Student: How does a small binder grip a helical surface where greasy side chains lie among charged ones? That is the problem posed by our target, an HTH araC/xylS-type domain-containing protein from Lactobacillaceae.

The target sequence is: MASIKTVNSNYQLKESDFIGLRRNDLSSSPNCSSEFHIRFIVSHDFAELTLVGKYVALSPDDIVMVSSAQPINIINRGAPVKLSVFSERLHAPTPLNLVVVGDNPMVHDLMNAGERTLRFIVYRQLRNQITQRYFDLLTELERQDLQDVFIDYQREMTVGLLMTELLRHHEERISITDSYFPGKNIRHVNADTQSGMIFTYLVAHNADATLKETACYFGYDKNYFSRLCRRLFNKSFSEQLTFIRIELAKRMLAFSNKRIEQIAAELGYKNNSSFFTAFKREVAITPNDYREQHGYRLAHQHINDN

The starting minibinder is: MEDPRKIHEKYKNMPQEEKVRFILSGAFFKQAAEESTDKELKKEFLKLAIIEYSKGAPEELFDIIEELEKELEELN

Folding the sequences together gives this model.
């Protein structure tokens, strides 16, 4: 059982609290980014805490998830509270951990914490026993021989399963400070729906969409999302965005009298040369030639793009 | 104006290539609405954008359509 701690005024989560450290797969230099340091704080009482300079109120069984290897001070602002604390390292050596780590929006958000400020996520009112059963299992595994490689593996897998259960609820049961959350979670839908959702987003944000922002919107790691786009579209993210911009440019050329410079600017091109190059590459003729061939149709059929 | 969800139901089984056309058309009309200085023309472009997005967008992204409906209502 992870120790229940009674916190009267101040408590520090230390670096030495991490359990199941595998110091080295020898691919790991000190700068290896395959490790993730996750802490879970489960409140057993109503609590009023300061975490990382932020006030947070917890109800019993609320879960705080934070990513940091650094010491974290917990300042209790109210009556004494009982907390359970789990400090885990995740490596990416297993297929399940790679799936959880690689495309888990909560881990993606926590991985960015080291670039800015320490972040935490609060899960509130999870009305199921699945997370509790995983925490109970982690507690039992901590009682076992921590040098046992099979026990160590089971702990890593259990943390991965816990995080997938938290991910299932991230849109409904979270309260966060200073954290990114995805606008839409698309992991549970089929590939055609994923493609349609990403395409629709890119069309709506055609002028300013970036790989990083789009990946964040859908709750993916940027590198994973780049590979996902290649699988779904059979082209890179940038190539898909260019396709969308040029298709919109065709419509603007045919159905409006806008100057070509205005069209390029509205579609996010910083200069006309970039637009002309992209348009000719995709359409095989210049924007002016395209307008000349199709523009009269707009004068007679401005209303409809059938 | 017809309910976006009823429009979507009529078109949800269309080939993916047709859904792509509808989404692109929706974005074109949205941009045309943003640039219109004539209030009545802007309303018509917003209606067309809503219709075209409703045909092609996955139901999971209908919040895009809901924002357009709010813009249209604000012009009334």
């Amino acid at each position: 059982m992870a120790s229940i701690k009674t916190v009267n005024s101040n408590y520090q989560l230390k670096e030495s609290d991490f359990i199941g450290l595998r110091r080295n797969d020898l691919s790991s230099s000190p700068n290896c980014s395959s490790e993730f340091h996750i802490r879970f704080i489960v409140s057993h009482d109503f609590a009023e805490l300061t975490l990382v300079g932020k006030y947070v109120a917890l109800s019993p069984d609320d879960i705080v998830m934070v990513s940091s290897a650094q010491p974290i001070n917990i300042i209790n602002r109210g009556a004494p509270v009982k907390l359970s604390v789990f400090s885990e390292r995740l490596h990416a050596p297993t297929p399940l951990n790679l799936v959880v780590v690689g495309d888990n929006p909560m881990v993606h958000d926590l991985m960015n914490a080291g670039e800015r400020t320490l972040r935490f996520i609060v899960y509130r009112q999870l009305r199921n026993q699945i997370t509790q059963r995983y925490f109970d299992l982690l507690t039992e595994l901590e009682r076992q021989d921590l040098q046992d490689v099979f026990i160590d593996y089971q702990r890593e897998m259990t943390v991965g399963l816990l995080m997938t259960e938290l991910l299932r609820h991230h849109e409904e049961r979270i309260s966060i400070t200073d954290s990114y959350f995805p606008g839409k979670n698309i992991r549970h839908v089929n590939a055609d729906t994923q493609s349609g959702m990403i395409f629709t987003y890119l069309v709506a944000h055609n002028a300013d969409a970036t790989l990083k922002e789009t990946a964040c919107y859908f709750g993916y790691d940027k590198n994973y999302f780049s590979r996902l786009c290649r699988r779904l579209f059979n082209k890179s993210f940038s190539e898909q965005l260019t396709f969308i911009r040029i298709e919109l440019a065709k419509r603007m050329l045919a159905f409006s009298n806008k100057r070509i410079e205005q069209i390029a600017a509205e579609l996010g091109y910083k200069n006309n040369s970039s637009f002309f190059t992209a348009f000719k590459r995709e359409v095989a003729i210049t924007p002016n030639d395209y307008r000349e061939q199709h523009g009269y149709r707009l004068a007679h059929q401005h209303i409809n793009d059938n | 104006m017809e309910d976006p969800r009823k429009i979507h139901e009529k078109y949800k089984n269309m080939p993916q290539e047709e859904k792509v056309r509808f989404i692109l058309s929706g974005a074109f009309f949205k941009q045309a609405a943003e640039e219109s200085t004539d209030k009545e023309l802007k309303k018509e472009f917003l209606k067309l954008a809503i219709i075209e997005y409703s045909k092609g967008a996955p139901e999971e992204l209908f919040d895009i359509i809901e924002e357009l409906e709010k813009e249209l209502e604000e012009l009334n």

Tutor: It has to cover nonpolar surface without stranding charges away from water or a partner. All structures and outcomes here are computed rather than measured, with each swap judged from a modelled interface. The binder has 76 residues, and every target residue we discuss has a three-digit number.

Student: Does the S25T+L48F variant retain less predicted affinity than the starting design?

Tutor: No, it retains about the same. S25 only grazes R251, and threonine merely brushes R251 and H302. Position 48 has no lasting target contact with either side chain. The start remains our working design.

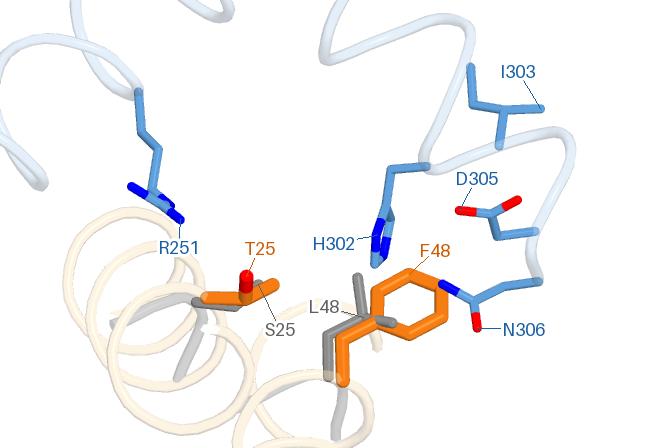
S25T+L48F near target R251, H302 and I303, with old side chains gray, new ones orange and target residues blue. The close-ups each come from a single predicted structure, whose polar contacts are dashed; a bond that most other predictions lack is treated as absent in the text.

Student: Rank L24I against the working design: which is predicted to bind more strongly?

Tutor: The variant appears stronger, and becomes the working design. In binder helix 2, L24 lies against F199, E247, L248 and R251; isoleucine trades F199 for I244. Among several shifts elsewhere, S25 gains a hydrogen bond to R251 and the E60 backbone loses one to K184. Branching nearer the backbone may seat the helix better.

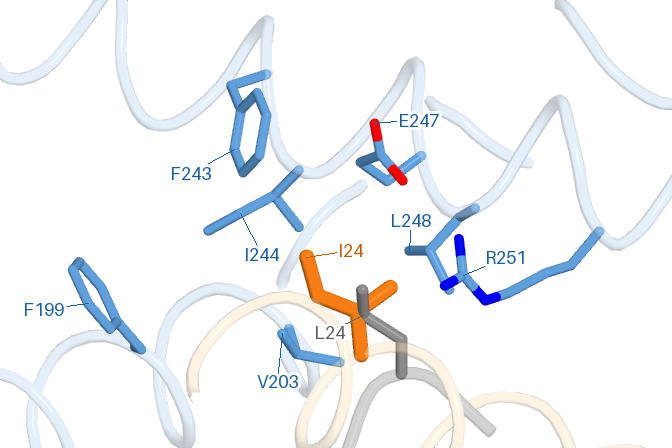
L24I among target F199, I244, E247, L248 and R251.

Student: Would F45V+P58N be considered an affinity-maturing change?

Tutor: No, predicted affinity stays flat, so neither swap is kept. Loop residue P58 rests on T193 and G196, whereas asparagine hydrogen-bonds to T200 and the G196 backbone. However, E60 loses its contact with T193, and L61 with M197, perhaps cancelling any benefit. Position 45 has no steady partner either way.

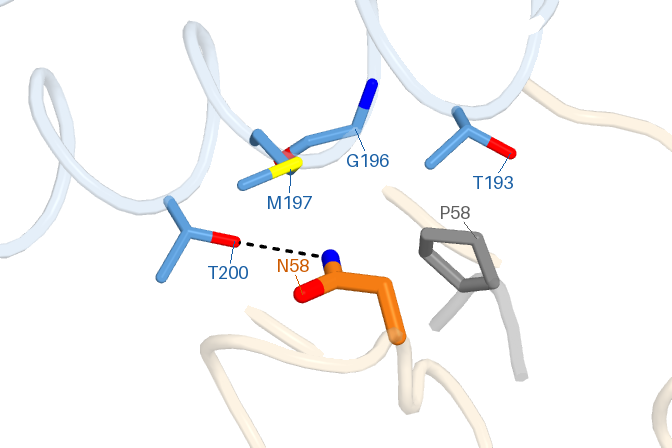
P58N beside target T193, G196, M197 and T200.

Student: If V20E were made, would you expect a stronger or weaker binder?

Tutor: Stronger, by prediction, and it carries forward. V20 in helix 2 touches F199 and F243. Glutamate keeps only F199, while I23 regains contact with T200. No salt bridge appears, so the contacts don't readily explain the gain.

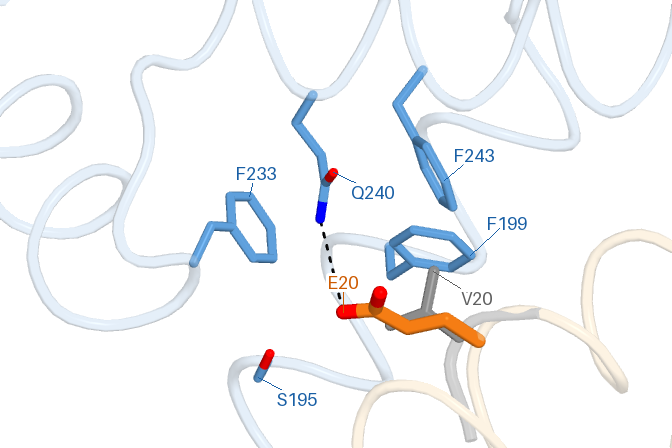
V20E near target S195, F199, F233 and F243.

Student: After E44D, how well is this binder expected to bind?

Tutor: Probably about as well as before. The swap shortens an acidic side chain in helix 3, and neither version settles against the target. The working design keeps E44.

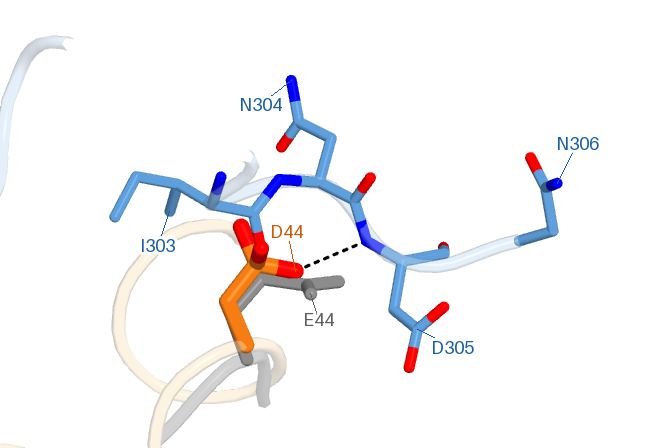
E44D with target I303, N304, D305 and N306.

Student: Would the E35Y variant be predicted to bind more weakly than the working design, or more strongly?

Tutor: More weakly, most likely, so E35 stays. This helix 2 glutamate forms a salt bridge with K258, though it also sits near the like charge of E266. Tyrosine leans on E266 but gives up the bridge. A27 picks up V203, while S25 loses its bond to R251. The charge pair seems worth more than relief from the repulsion.

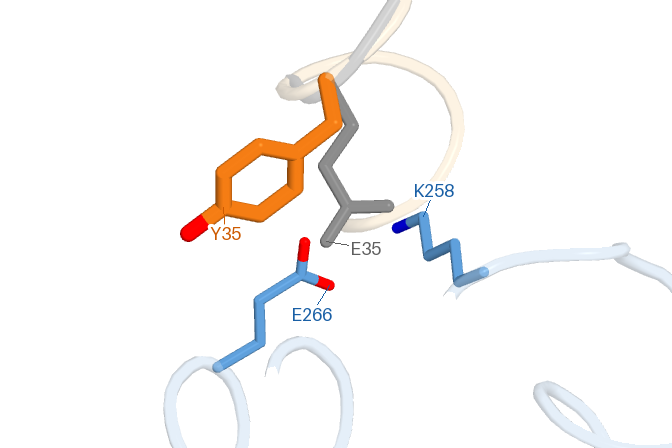
E35Y near target K258 and E266, with the old binder laid onto the new pose.

Student: Does E20V+R21K retain less modelled affinity than the working design?

Tutor: Yes, it retains less, and we drop it. Valine recovers its F243 contact, but was already the less favored residue here. Next door, R21 forms a salt bridge with E247 despite nearby K250, whereas lysine only skims R251. Keeping the charge doesn't keep the bridge, although the reversion alone might explain the decline.

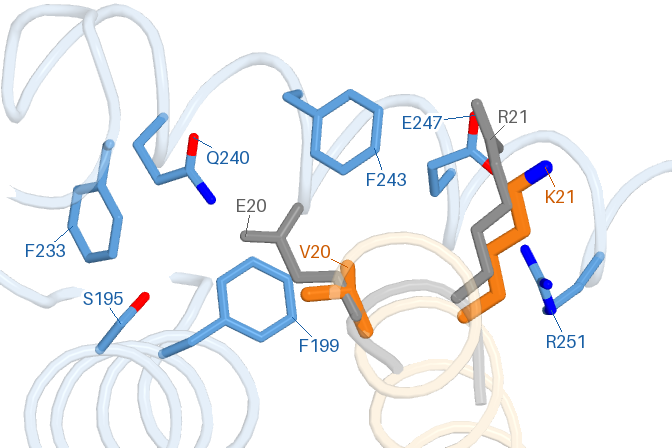
E20V+R21K near target F199, F243, E247 and R251.

Student: Rank F28H+L48F against the working design: which should bind more strongly?

Tutor: The working design is predicted to, and it stands. F28 in helix 2 spreads across R251, M252 and F255. The smaller, more polar histidine loses M252, and both I24 and S25 lose their hold on R251. L48 now touches I303, which phenylalanine doesn't. Since L48F appeared earlier in a neutral pair, histidine is the likelier cause.

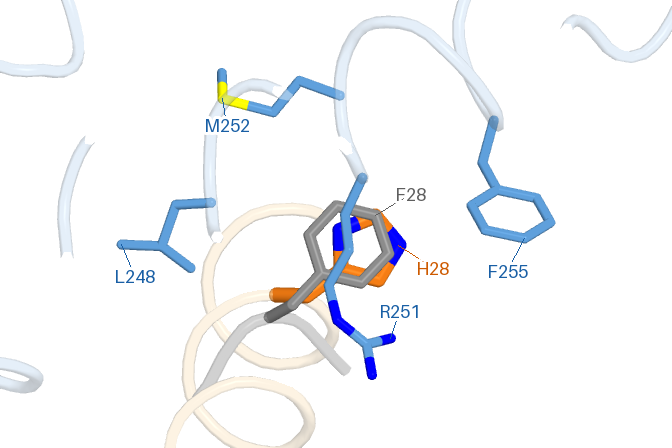
F28H beside target L248, R251, M252 and F255.

Student: Would R21P+E35I count as affinity maturation?

Tutor: No, it erodes predicted affinity and is set aside. The salt bridges to E247 and K258 both vanish, leaving proline just grazing R251 and isoleucine just grazing K258. Proline may also strain helix 2, since it lacks a backbone amide hydrogen. Q16 gains contacts with D192 and G196, apparently too little to compensate.

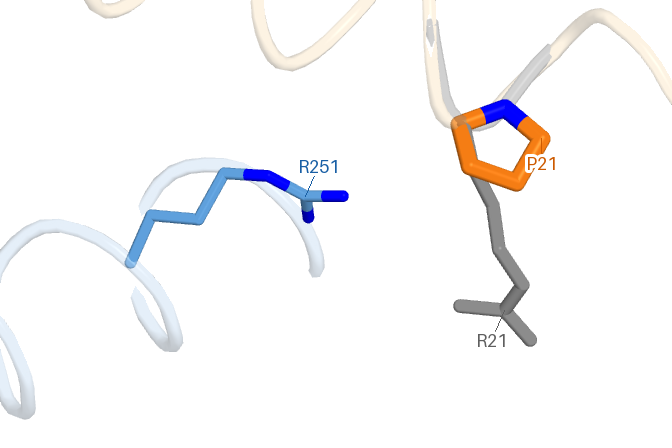
R21P near target R251, with the old binder laid onto the new pose.

Student: With Q16E+L61I, would you call the result a stronger or weaker binder?

Tutor: Far weaker in the prediction, so we keep neither. Q16 in helix 2 hydrogen-bonds to S195, and loop residue L61 nestles against K184, M197 and T200. The variant can't be placed reliably on the target, leaving no new contacts to interpret. The added charge, the altered branching or both could be responsible.

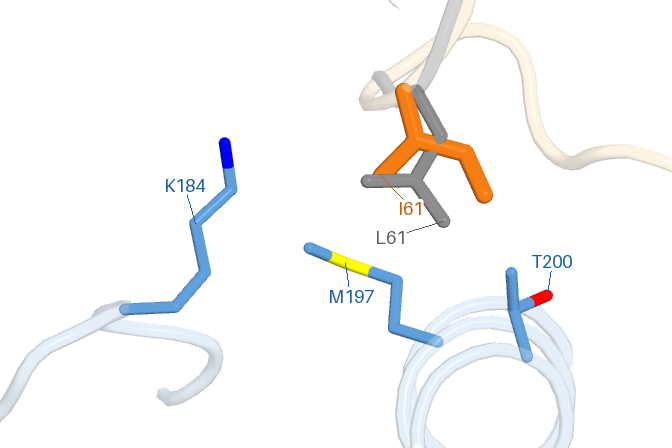
L61I near target K184, M197 and T200, with the variant laid onto the earlier design's pose.

Student: After E20F+S36T, how well is the binder expected to bind?

Tutor: Probably far better than before, and this becomes the working design. Where glutamate touches only F199, phenylalanine reaches S195, F199 and F233. Q16 also settles against D192 and hydrogen-bonds to its backbone. Loop position 36 has no stable target contact before or after, so a ring joining the target's aromatic cluster is the plausible explanation, though that swap isn't tested alone.

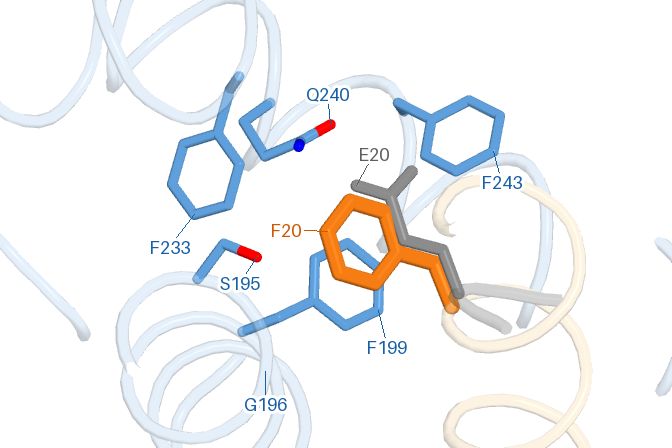
E20F among target S195, F199, F233 and F243.

Student: Would R21Y+L61N be predicted to bind more weakly or more strongly than the working design?

Tutor: More strongly, most likely, and both swaps carry forward. Tyrosine gives up arginine's salt bridge to lie against F243 and E247. Asparagine keeps leucine's contact with T200 but loses M197. Covering more aromatic surface may outweigh those losses, but the two contributions can't be separated.

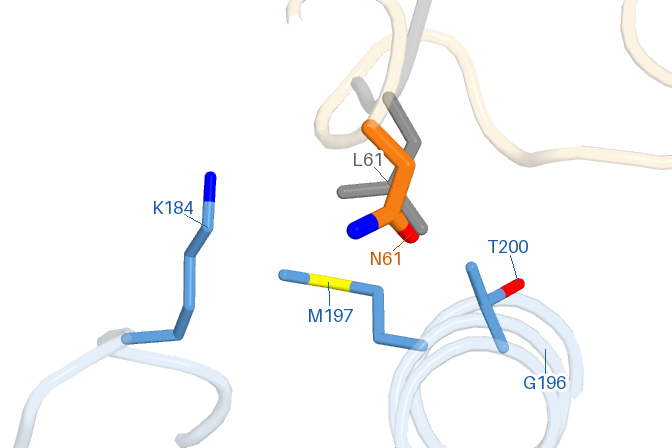
L61N beside target K184, G196, M197 and T200.

Student: Does E71K retain less computed affinity than the working design?

Tutor: No, about the same, and it isn't adopted. Neither side chain at this helix 4 position engages the target steadily, which probably explains why reversing the charge matters so little.

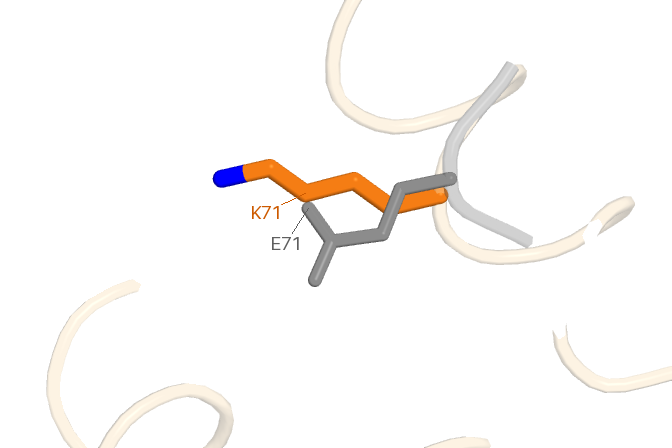
E71K, with no target residue close enough to be drawn.

Student: Between I23V+N61Y and the working design, which ranks as the stronger predicted binder?

Tutor: The working design, so it stays. In helix 2, valine touches the same F199, T200 and V203 as isoleucine, with one carbon fewer. Tyrosine at 61 adds K184 and M197 to the T200 contact. Looser packing or a crowded loop is conceivable, but the contacts don't explain the loss. Touching more residues is no guarantee of improvement.

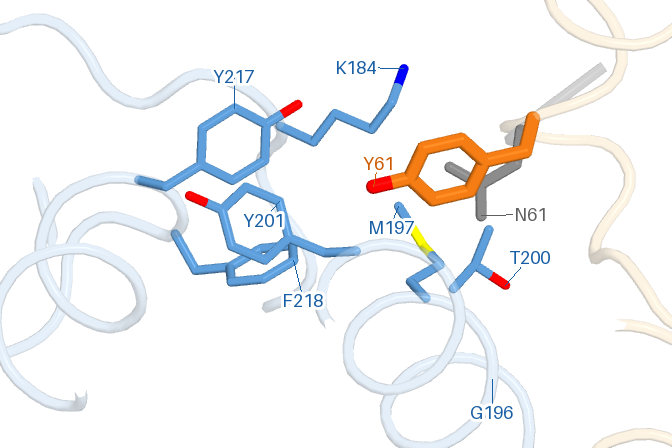
N61Y near target K184, M197, T200 and Y201.

Student: Would I24A+D63E be an affinity-maturing change?

Tutor: No, it sharply erodes predicted affinity and is discarded. I24 now fits against F199, E247, L248 and R251, all of which alanine scarcely reaches, although A27 gains V203. In helix 4, either acid at 63 forms a salt bridge with K184. That points to lost bulk at 24 as the likelier cause.

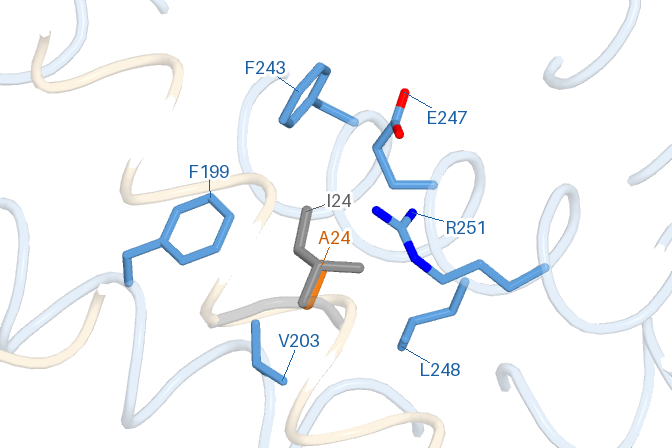
I24A among target F199, V203, E247, L248 and R251.

Student: If I24D were made, would you expect a stronger or weaker binder?

Tutor: Far weaker, by prediction, so I24 stays. Isoleucine's snug fit gives way to a complex with no dependable arrangement. Aspartate would presumably bury a charge beside F199 and L248, close to the equally negative E247, and nearby R251 seems unable to rescue it.

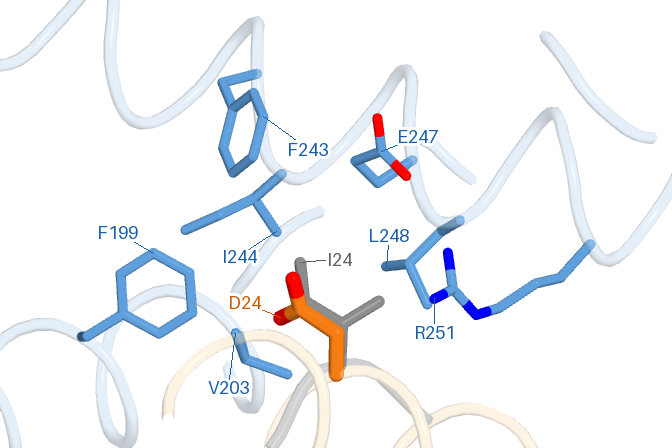
I24D near target F199, E247, L248 and R251, with the variant laid onto the earlier design's pose.

Student: After S25G, how well is this binder predicted to bind?

Tutor: Probably about as well as before, and serine stays. Glycine loses the hydrogen bond to R251 and makes only glancing contact. That bond seems to add little, perhaps because water can replace it.

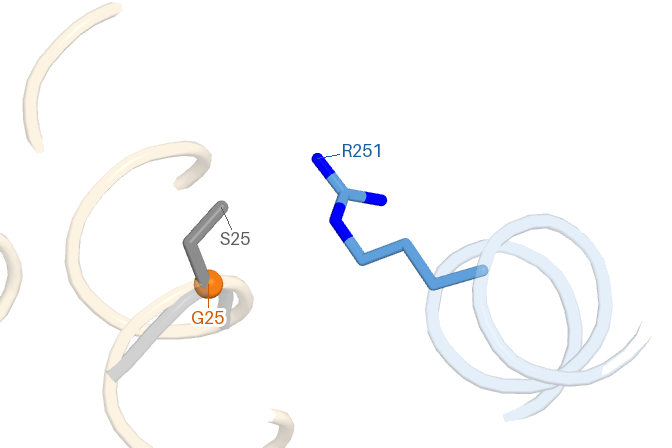
S25G beside target R251.

Student: Which design comes out best overall?

Tutor: The one carrying V20F+R21Y+L24I+S36T+L61N relative to the start. It is predicted to bind far better than the starting design, with a confidently modelled interface.

Its sequence is: MEDPRKIHEKYKNMPQEEKFYFIISGAFFKQAAEETTDKELKKEFLKLAIIEYSKGAPEENFDIIEELEKELEELN

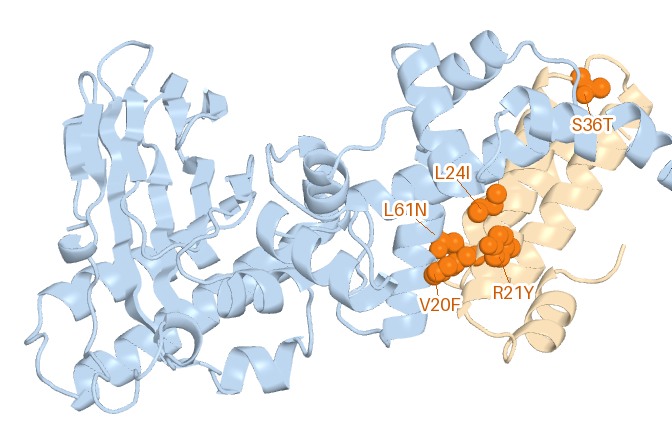
The whole final complex, with the target pale blue, the binder pale orange and side chains that differ from the start as orange spheres.

Student: So what does this target want from a binder?

Tutor: The predictions favor a substantial nonpolar face on helix 2. Isoleucine at 24, against F199, L248 and their charged neighbors, has the most direct support, outranking both leucine and aspartate in single swaps. Paired swaps suggest aromatic rings around it: F20 by F199 and F233, Y21 by F243, and F28 by M252 and F255. I23 extends that face toward V203.

Polar residues surround this core. Glutamate at 35, paired with K258, is favored over tyrosine. The best design also has Q16 bonding to D192 and S195, N61 against T200, and D63 paired with K184, though their individual worth is unresolved. The swaps tried at 25, 44, 45, 58 and 71 make little difference.

Above all, the predictions argue against an acidic or very small side chain at 24. They also discourage histidine at 28, giving up the acid at 35, and the pairs Q16E+L61I and I23V+N61Y.